Nanobody recognition of a PaaX family regulator

The target is the PaaX family transcriptional regulator C-terminal domain-containing protein from Actinomycetes.

Target sequence, possibly one domain of the protein: MQAGQARRVDPAGSAGEERDLIAQAWDLAAIRPLFTDFVERFAGLDPATDEDAFVARLRMVHAWRLVFDRDPRLPVEFLPPDWPGTAATDLFIDNWLTWYEAADRWWRGLCAG

Starting nanobody, numbered sequentially along the chain: QVKLEESGGGLVQAGGSLRLSCAASGSVDDILLMGWFRQAPGKEREFVADISIARGRTYYADSVKGRFTIYRDNYKNTVYLQMNSLKPEDTAVYYCNALDMYIVREYWGQGTQVTVSS

Here is the predicted structure of the unmutated complex.
Amino acid sequence: MQAGQARRVDPAGSAGEERDLIAQAWDLAAIRPLFTDFVERFAGLDPATDEDAFVARLRMVHAWRLVFDRDPRLPVEFLPPDWPGTAATDLFIDNWLTWYEAADRWWRGLCAG
Amino acid sequence: QVKLEESGGGLVQAGGSLRLSCAASGSVDDILLMGWFRQAPGKEREFVADISIARGRTYYADSVKGRFTIYRDNYKNTVYLQMNSLKPEDTAVYYCNALDMYIVREYWGQGTQVTVSS
Repeated sequence: MQAGQARRVDPAGSAGEERDLIAQAWDLAAIRPLFTDFVERFAGLDPATDEDAFVARLRMVHAWRLVFDRDPRLPVEFLPPDWPGTAATDLFIDNWLTWYEAADRWWRGLCAG
Repeated sequence: QVKLEESGGGLVQAGGSLRLSCAASGSVDDILLMGWFRQAPGKEREFVADISIARGRTYYADSVKGRFTIYRDNYKNTVYLQMNSLKPEDTAVYYCNALDMYIVREYWGQGTQVTVSS
């Protein structure tokens, strides 16, 4: 039994090598700012009226679709630490739920009226 | 296209518990959120609880925090709502809801009645 056999000799840091290959294939450096710009644009918004919530939600959905087209959707273990996609997704969900009732109220009032 | 099937509703006395289930089928790979809304007679539909599919992060309406728990069975694409300390005010039709990330489209279940008697 060889000490340091294949299990002890990590196959060239296989997780690190997989991350390197993924970064080359997906150009993660070019994708990263799409997510950080999304977070900057939509963090801290507090729509004052039902109409403002409806509009903010539409603008966020449009921006998200553009970012989503470029998202590699890789498992988290293959992404760099602090990958901004997680923060952007959490922000999307937080805003979606926070704005939901106001936006829905505006839309229903518009359709009913 | 996504289909949502709810179960677990029923009649329960105040202070009791129920567990709702929602199973998703179809094109489930792009589901971002699954959870529950409810609608009492003559009232508008309101948010109850959601769970993010990717991270398992949970979200609750203030009126149910501490009493309701949402969780997911990763193998079955099924979301559960454990409802404890039920009050007559919780009486409603409970609807499963899913949000598709790709086209940002909502899907709704048929609803399951929860009735909490005094």

All structures and effects on binding described here are computed, not measured.

1. The first round makes two edits to the starting nanobody, D30->N in CDR1 and Y59->M in CDR2, and is predicted to diminish binding greatly. D30 originally forms a salt bridge with target R73, while Y59 rests against target I93 and L97. Asparagine lacks the charge, and methionine replaces a flat ring with a flexible chain. The variant cannot be placed reliably on the target, and either loss could be responsible. The starting design remains the running best.

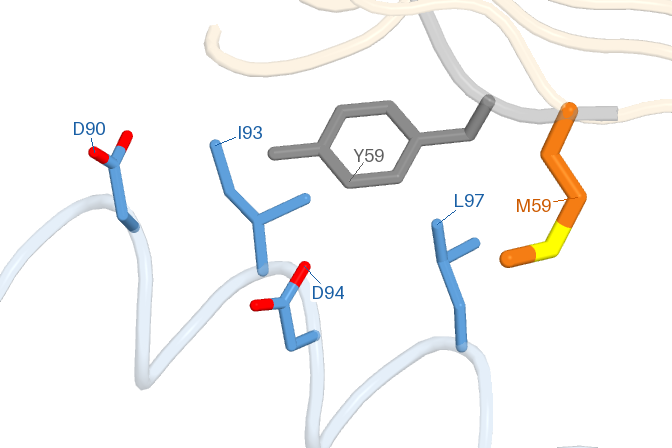
Y59->M beside target I93 and L97, with the old side chain in gray, the new one in orange and target residues in blue. Only one of the repeated predictions is pictured each time, with dashes for its possible hydrogen bonds; only those that persist from model to model count as bonds in the text.

2. With R55->G in CDR2 and V104->A in CDR3, the nanobody is expected to be a much weaker binder. In the running best, R55 touches target T86 and pairs with target D90, and V104 lies against target V61 and W96. No dependable bound arrangement emerges for the variant. Shortening both side chains plausibly costs charge pairing and hydrophobic contact together.

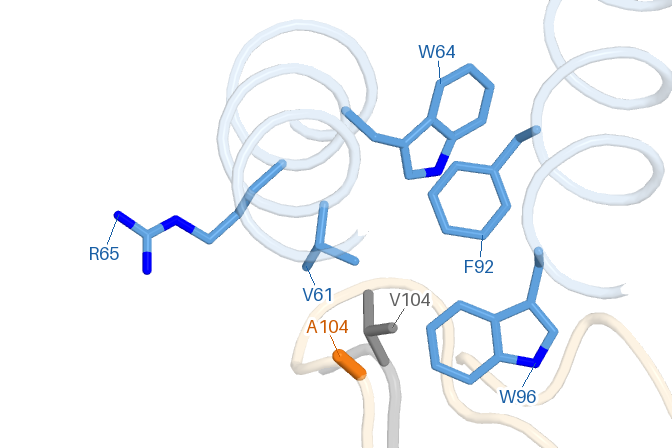
V104->A among target V61, F92 and W96.

3. The CDR3 edits M101->F and V104->P are predicted to diminish binding sharply. M101 ordinarily meets the aromatic rings of target W64 and F68. Phenylalanine keeps that position hydrophobic, whereas proline at 104 restricts the backbone and removes its amide hydrogen. A distorted loop is one possible cause, but the modelled complex is uncertain and the edits are not tested apart.

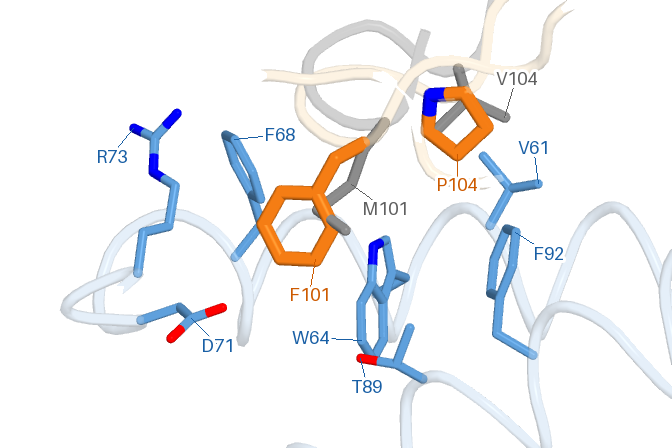
M101->F and V104->P near target V61, W64, F68 and F92.

4. Combining Y59->M with I103->F in CDR3 gives what is expected to be a far weaker binder. I103 engages target R65 through a backbone hydrogen bond, to which a larger side chain adds nothing directly. The edit at 59 again removes the ring from target I93 and L97. Its presence in two unfavorable pairs casts suspicion on it, although neither yields a trustworthy structure.

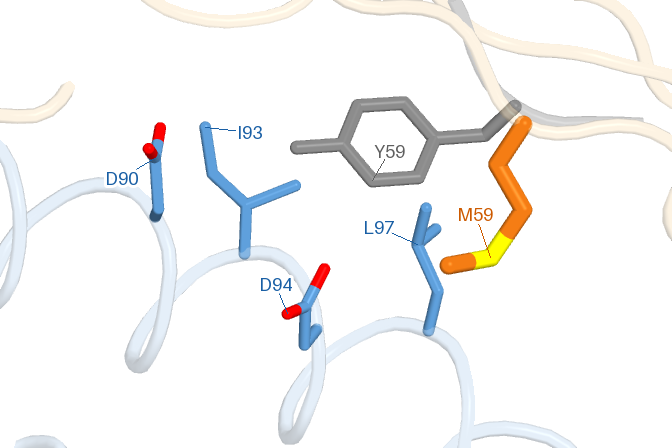
Y59->M near target I93 and L97, with the variant superimposed on the earlier design's bound position.

5. On its own, L99->I in CDR3 is predicted to diminish binding severely. L99 sits against target W96. Isoleucine has the same size and similar hydrophobicity, but it branches closer to the backbone. The variant's contacts cannot be established, yet so large an effect from an isomer suggests that shape matters here, either for meeting the tryptophan or for supporting the loop.

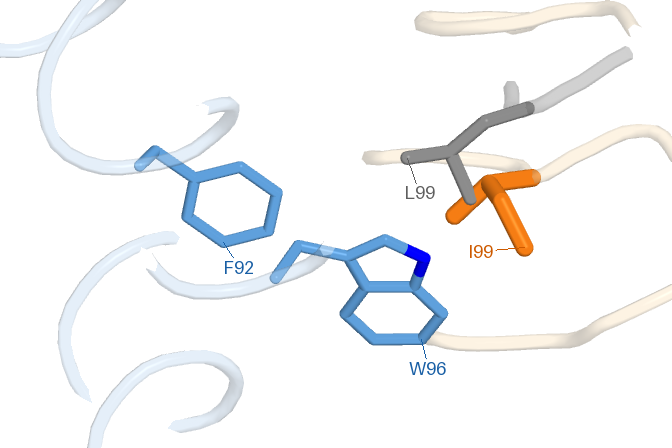
L99->I next to target F92 and W96.

6. This round pairs I103->T with E106->H in CDR3, and the result is expected to be a much weaker binder. E106 lies along target W96 and Y100 and forms a hydrogen bond with the latter. Histidine differs in reach and lacks the negative charge, so it may not reproduce that arrangement. Threonine could in principle retain the backbone bond to target R65, but the variant's placement is too doubtful to tell.

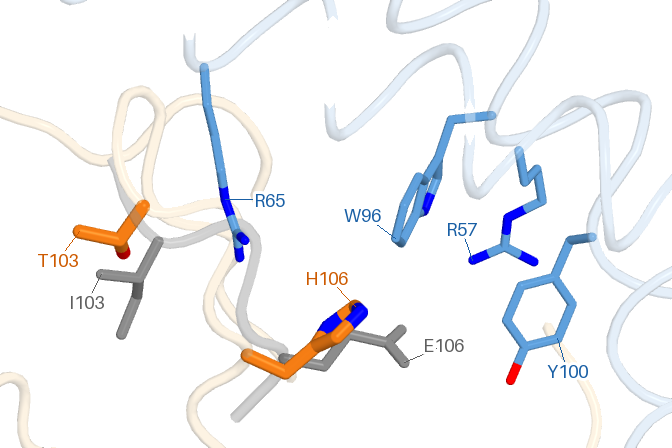
E106->H and I103->T with target R65, W96 and Y100.

7. Together, M101->R and E106->N are predicted to diminish binding by a wide margin. Arginine brings a charge to the position facing target W64 and F68, and asparagine is shorter than the glutamate that reaches target Y100. Both could disturb contacts with aromatic side chains, though there is no reliable complex in which to check this.

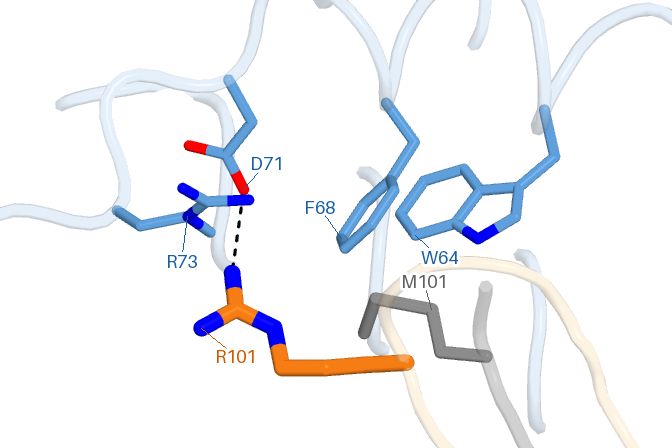
M101->R near target W64, F68, D71 and R73.

8. A nanobody carrying L99->M and M101->N is expected to be a far weaker binder. Its position on the target is unresolved. Methionine gives up the branched shape that meets target W96, and asparagine offers a short polar amide to target W64 and F68. Poorer hydrophobic packing at either site is a reasonable inference.

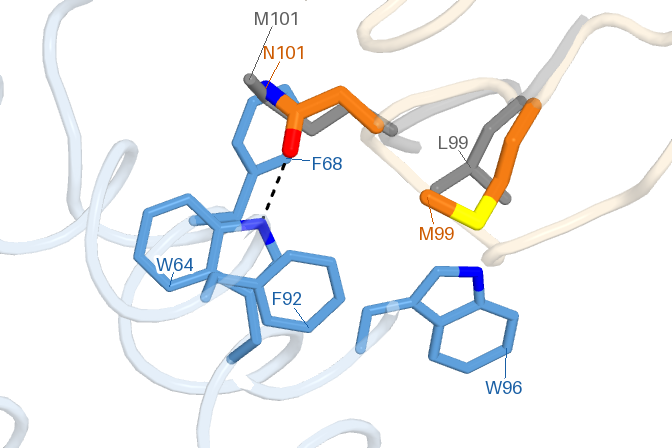
M101->N and L99->M beside target W64, F68, F92 and W96.

9. The edits Y59->F and V104->A are predicted to diminish binding, though less drastically than those before. Phenylalanine preserves the ring that meets target I93 and L97 and drops only the hydroxyl, while alanine has less surface to offer target V61 and W96. The bound arrangement is again uncertain, so the cost cannot be divided between them. The running best is still the starting design.

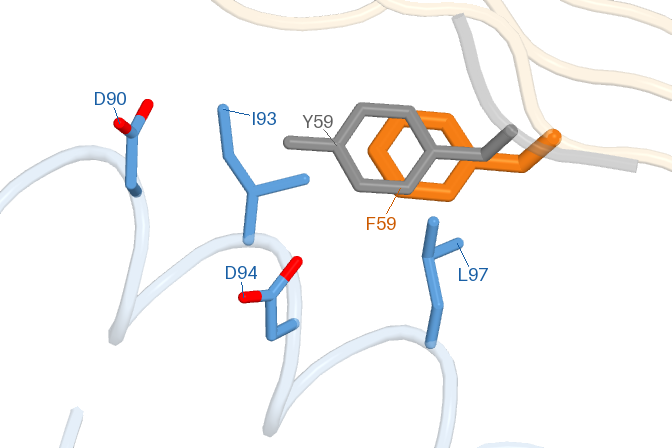
Y59->F alongside target D90, I93, D94 and L97.

10. In CDR3, Y102->K and R105->E are together predicted to boost binding. K102 leans on target F68 as the tyrosine does, and the methylene groups of lysine can supply such a contact. Binder position 105 has no persistent contact before or after. The contacts at these positions do not explain the gain, which might reflect redistributed charge in the loop. Both edits enter the running best.

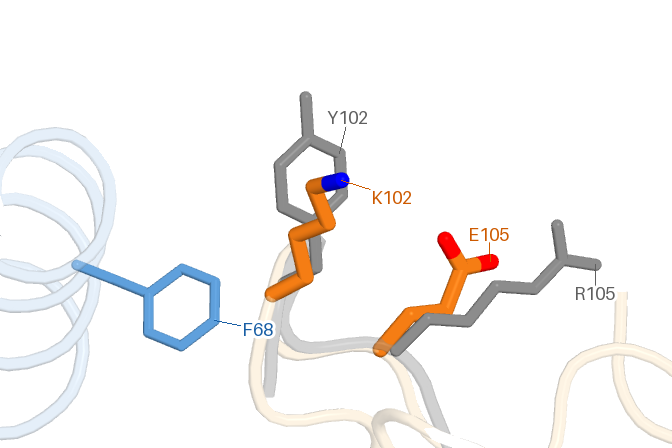
The binder edits Y102->K and R105->E, shown with target F68.

11. Adding L99->Y and V104->L is expected to make a much weaker binder. In the running best, L99 meets target W96, and V104 now fits among target V61, F92 and W96. Both replacements are larger and may crowd this shared patch, although the variant has no well-defined placement to confirm it. Neither is kept.

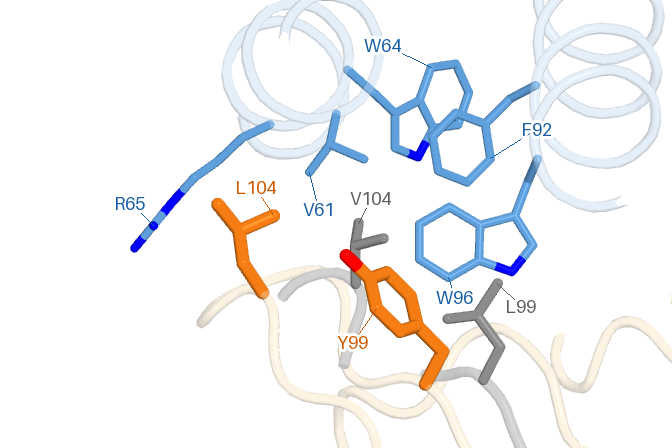
V104->L and L99->Y near target V61, F92 and W96.

12. The single CDR1 edit M34->I is predicted to boost binding. Neither residue makes lasting contact with the target, so direct contacts offer no explanation. This position usually points into a nanobody's core, where isoleucine might steady the neighboring L32 and L33, which both touch target I93. I34 joins K102 and E105 in the running best.

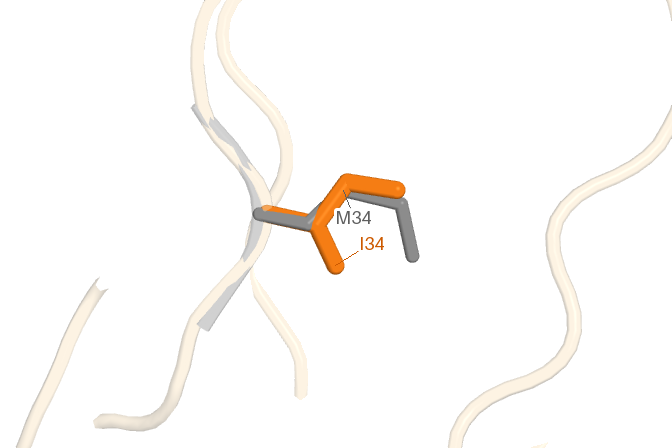
M34->I, with no target residue close enough to be drawn.

13. With D50->A in CDR2 and I103->T, the design is expected to be a stronger binder. D50 presses against target L97; A50 only grazes it, and binder L33 gains contact with that leucine. Removing a carboxylate from beside a hydrophobic side chain may lower the cost of shedding water. T103 retains the backbone hydrogen bond to target R65, which hints that E106->H is the costlier edit in round 6. Neither edit is isolated here, and both are carried forward.

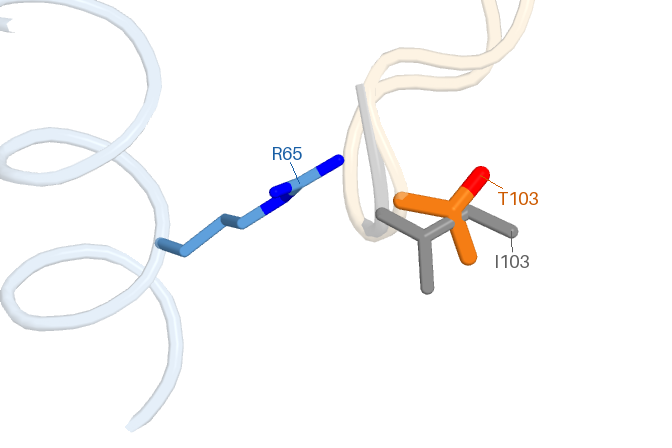
I103->T beside target R65.

14. Introducing Y59->K and V104->R is predicted to diminish binding. K59 keeps contact with target L97 and gains a hydrogen bond to target T98, but lets go of target I93. R104 still touches target V61, yet leaves target F92 and W96 and lies against target R65, another positive charge. The backbone hydrogen bonds linking binder M101 to target W64 and binder T103 to target R65 also vanish. Repulsion and lost packing probably outweigh the new contacts, including one between binder A50 and target L97. The running best is unchanged.

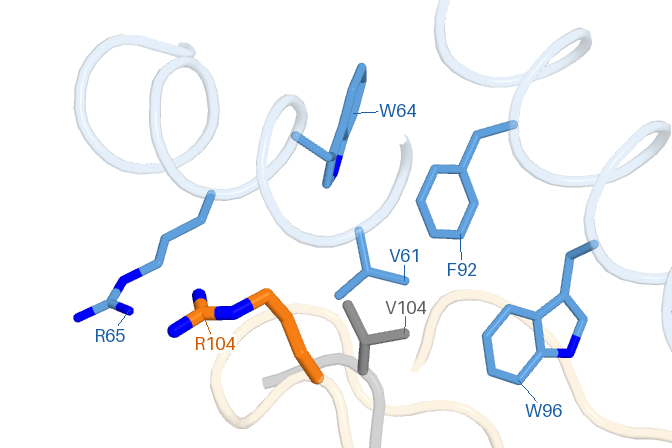
V104->R among target V61, R65, F92 and W96.

15. The edit R55->K is predicted to leave binding about the same. Lysine reproduces both the contact with target T86 and the salt bridge to target D90. A long, positively charged side chain therefore seems sufficient, without any special need for the guanidinium group. The running best keeps R55.

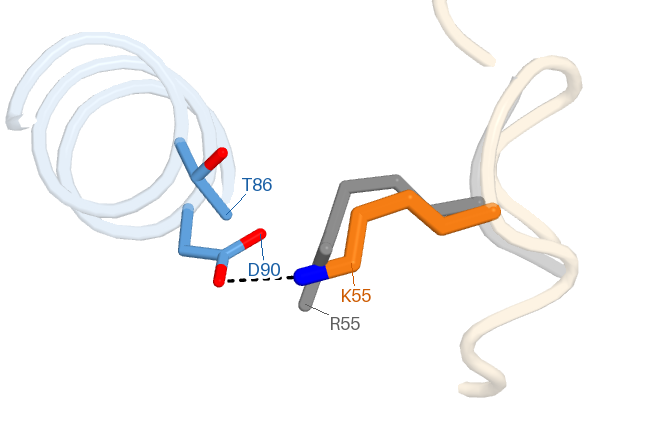
R55->K with target T86 and D90.

16. After M101->W, the nanobody is expected to be neither a clearly stronger nor a clearly weaker binder. Tryptophan preserves the backbone hydrogen bond to target W64 and the packing against target W64 and F68, and also reaches target R73, to no evident benefit. There appears to be room for a large ring, which points toward the proline as the likelier problem in round 3. M101 is retained.

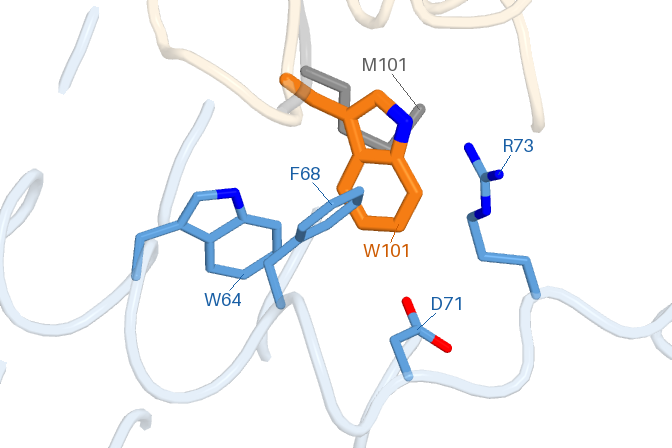
M101->W near target W64, F68 and R73.

The overall best design comes from round 13. It carries M34->I, D50->A, Y102->K, I103->T and R105->E, has a confidently modelled interface, and is expected to be a much stronger binder than the starting nanobody.

Final sequence: QVKLEESGGGLVQAGGSLRLSCAASGSVDDILLIGWFRQAPGKEREFVAAISIARGRTYYADSVKGRFTIYRDNYKNTVYLQMNSLKPEDTAVYYCNALDMKTVEEYWGQGTQVTVSS

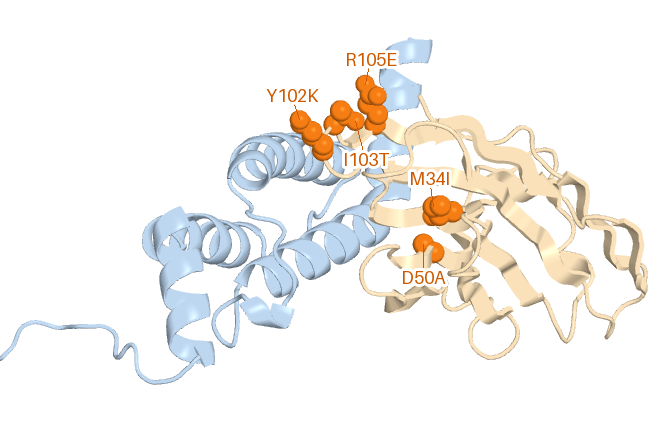
The final complex, with the target in pale blue, the binder in pale orange and side chains that differ from the start as orange spheres.

The predictions favor a binder that covers the target's hydrophobic helical surface with closely fitting side chains. In CDR3, that means leucine at 99 against target W96, valine at 104 among target V61, F92 and W96, and methionine or tryptophan at 101 against target W64 and F68. They also favor keeping E106 by target Y100, along with the backbone hydrogen bonds at 101 and 103. Binder L32, L33, F47 and Y59 cover the patch around target I93 and L97, while framework F37 and W108 meet target Y100.

Around this center, the favored design pairs opposite charges. Arginine or lysine at 55 serves target D90, binder R57 bridges target D90 and D94, and framework E44 and R45 pair with target R105 and D104, respectively.

The predicted gains come with the central contacts preserved: isoleucine at 34, alanine at 50 together with threonine at 103, and lysine at 102 together with glutamate at 105. The predictions argue against reshaping L99. Less certainly, because those edits come in pairs, they also argue against replacing Y59, V104 or E106, putting a strongly polar side chain at 101, removing the positive charge at 55, or placing one at 104 beside target R65.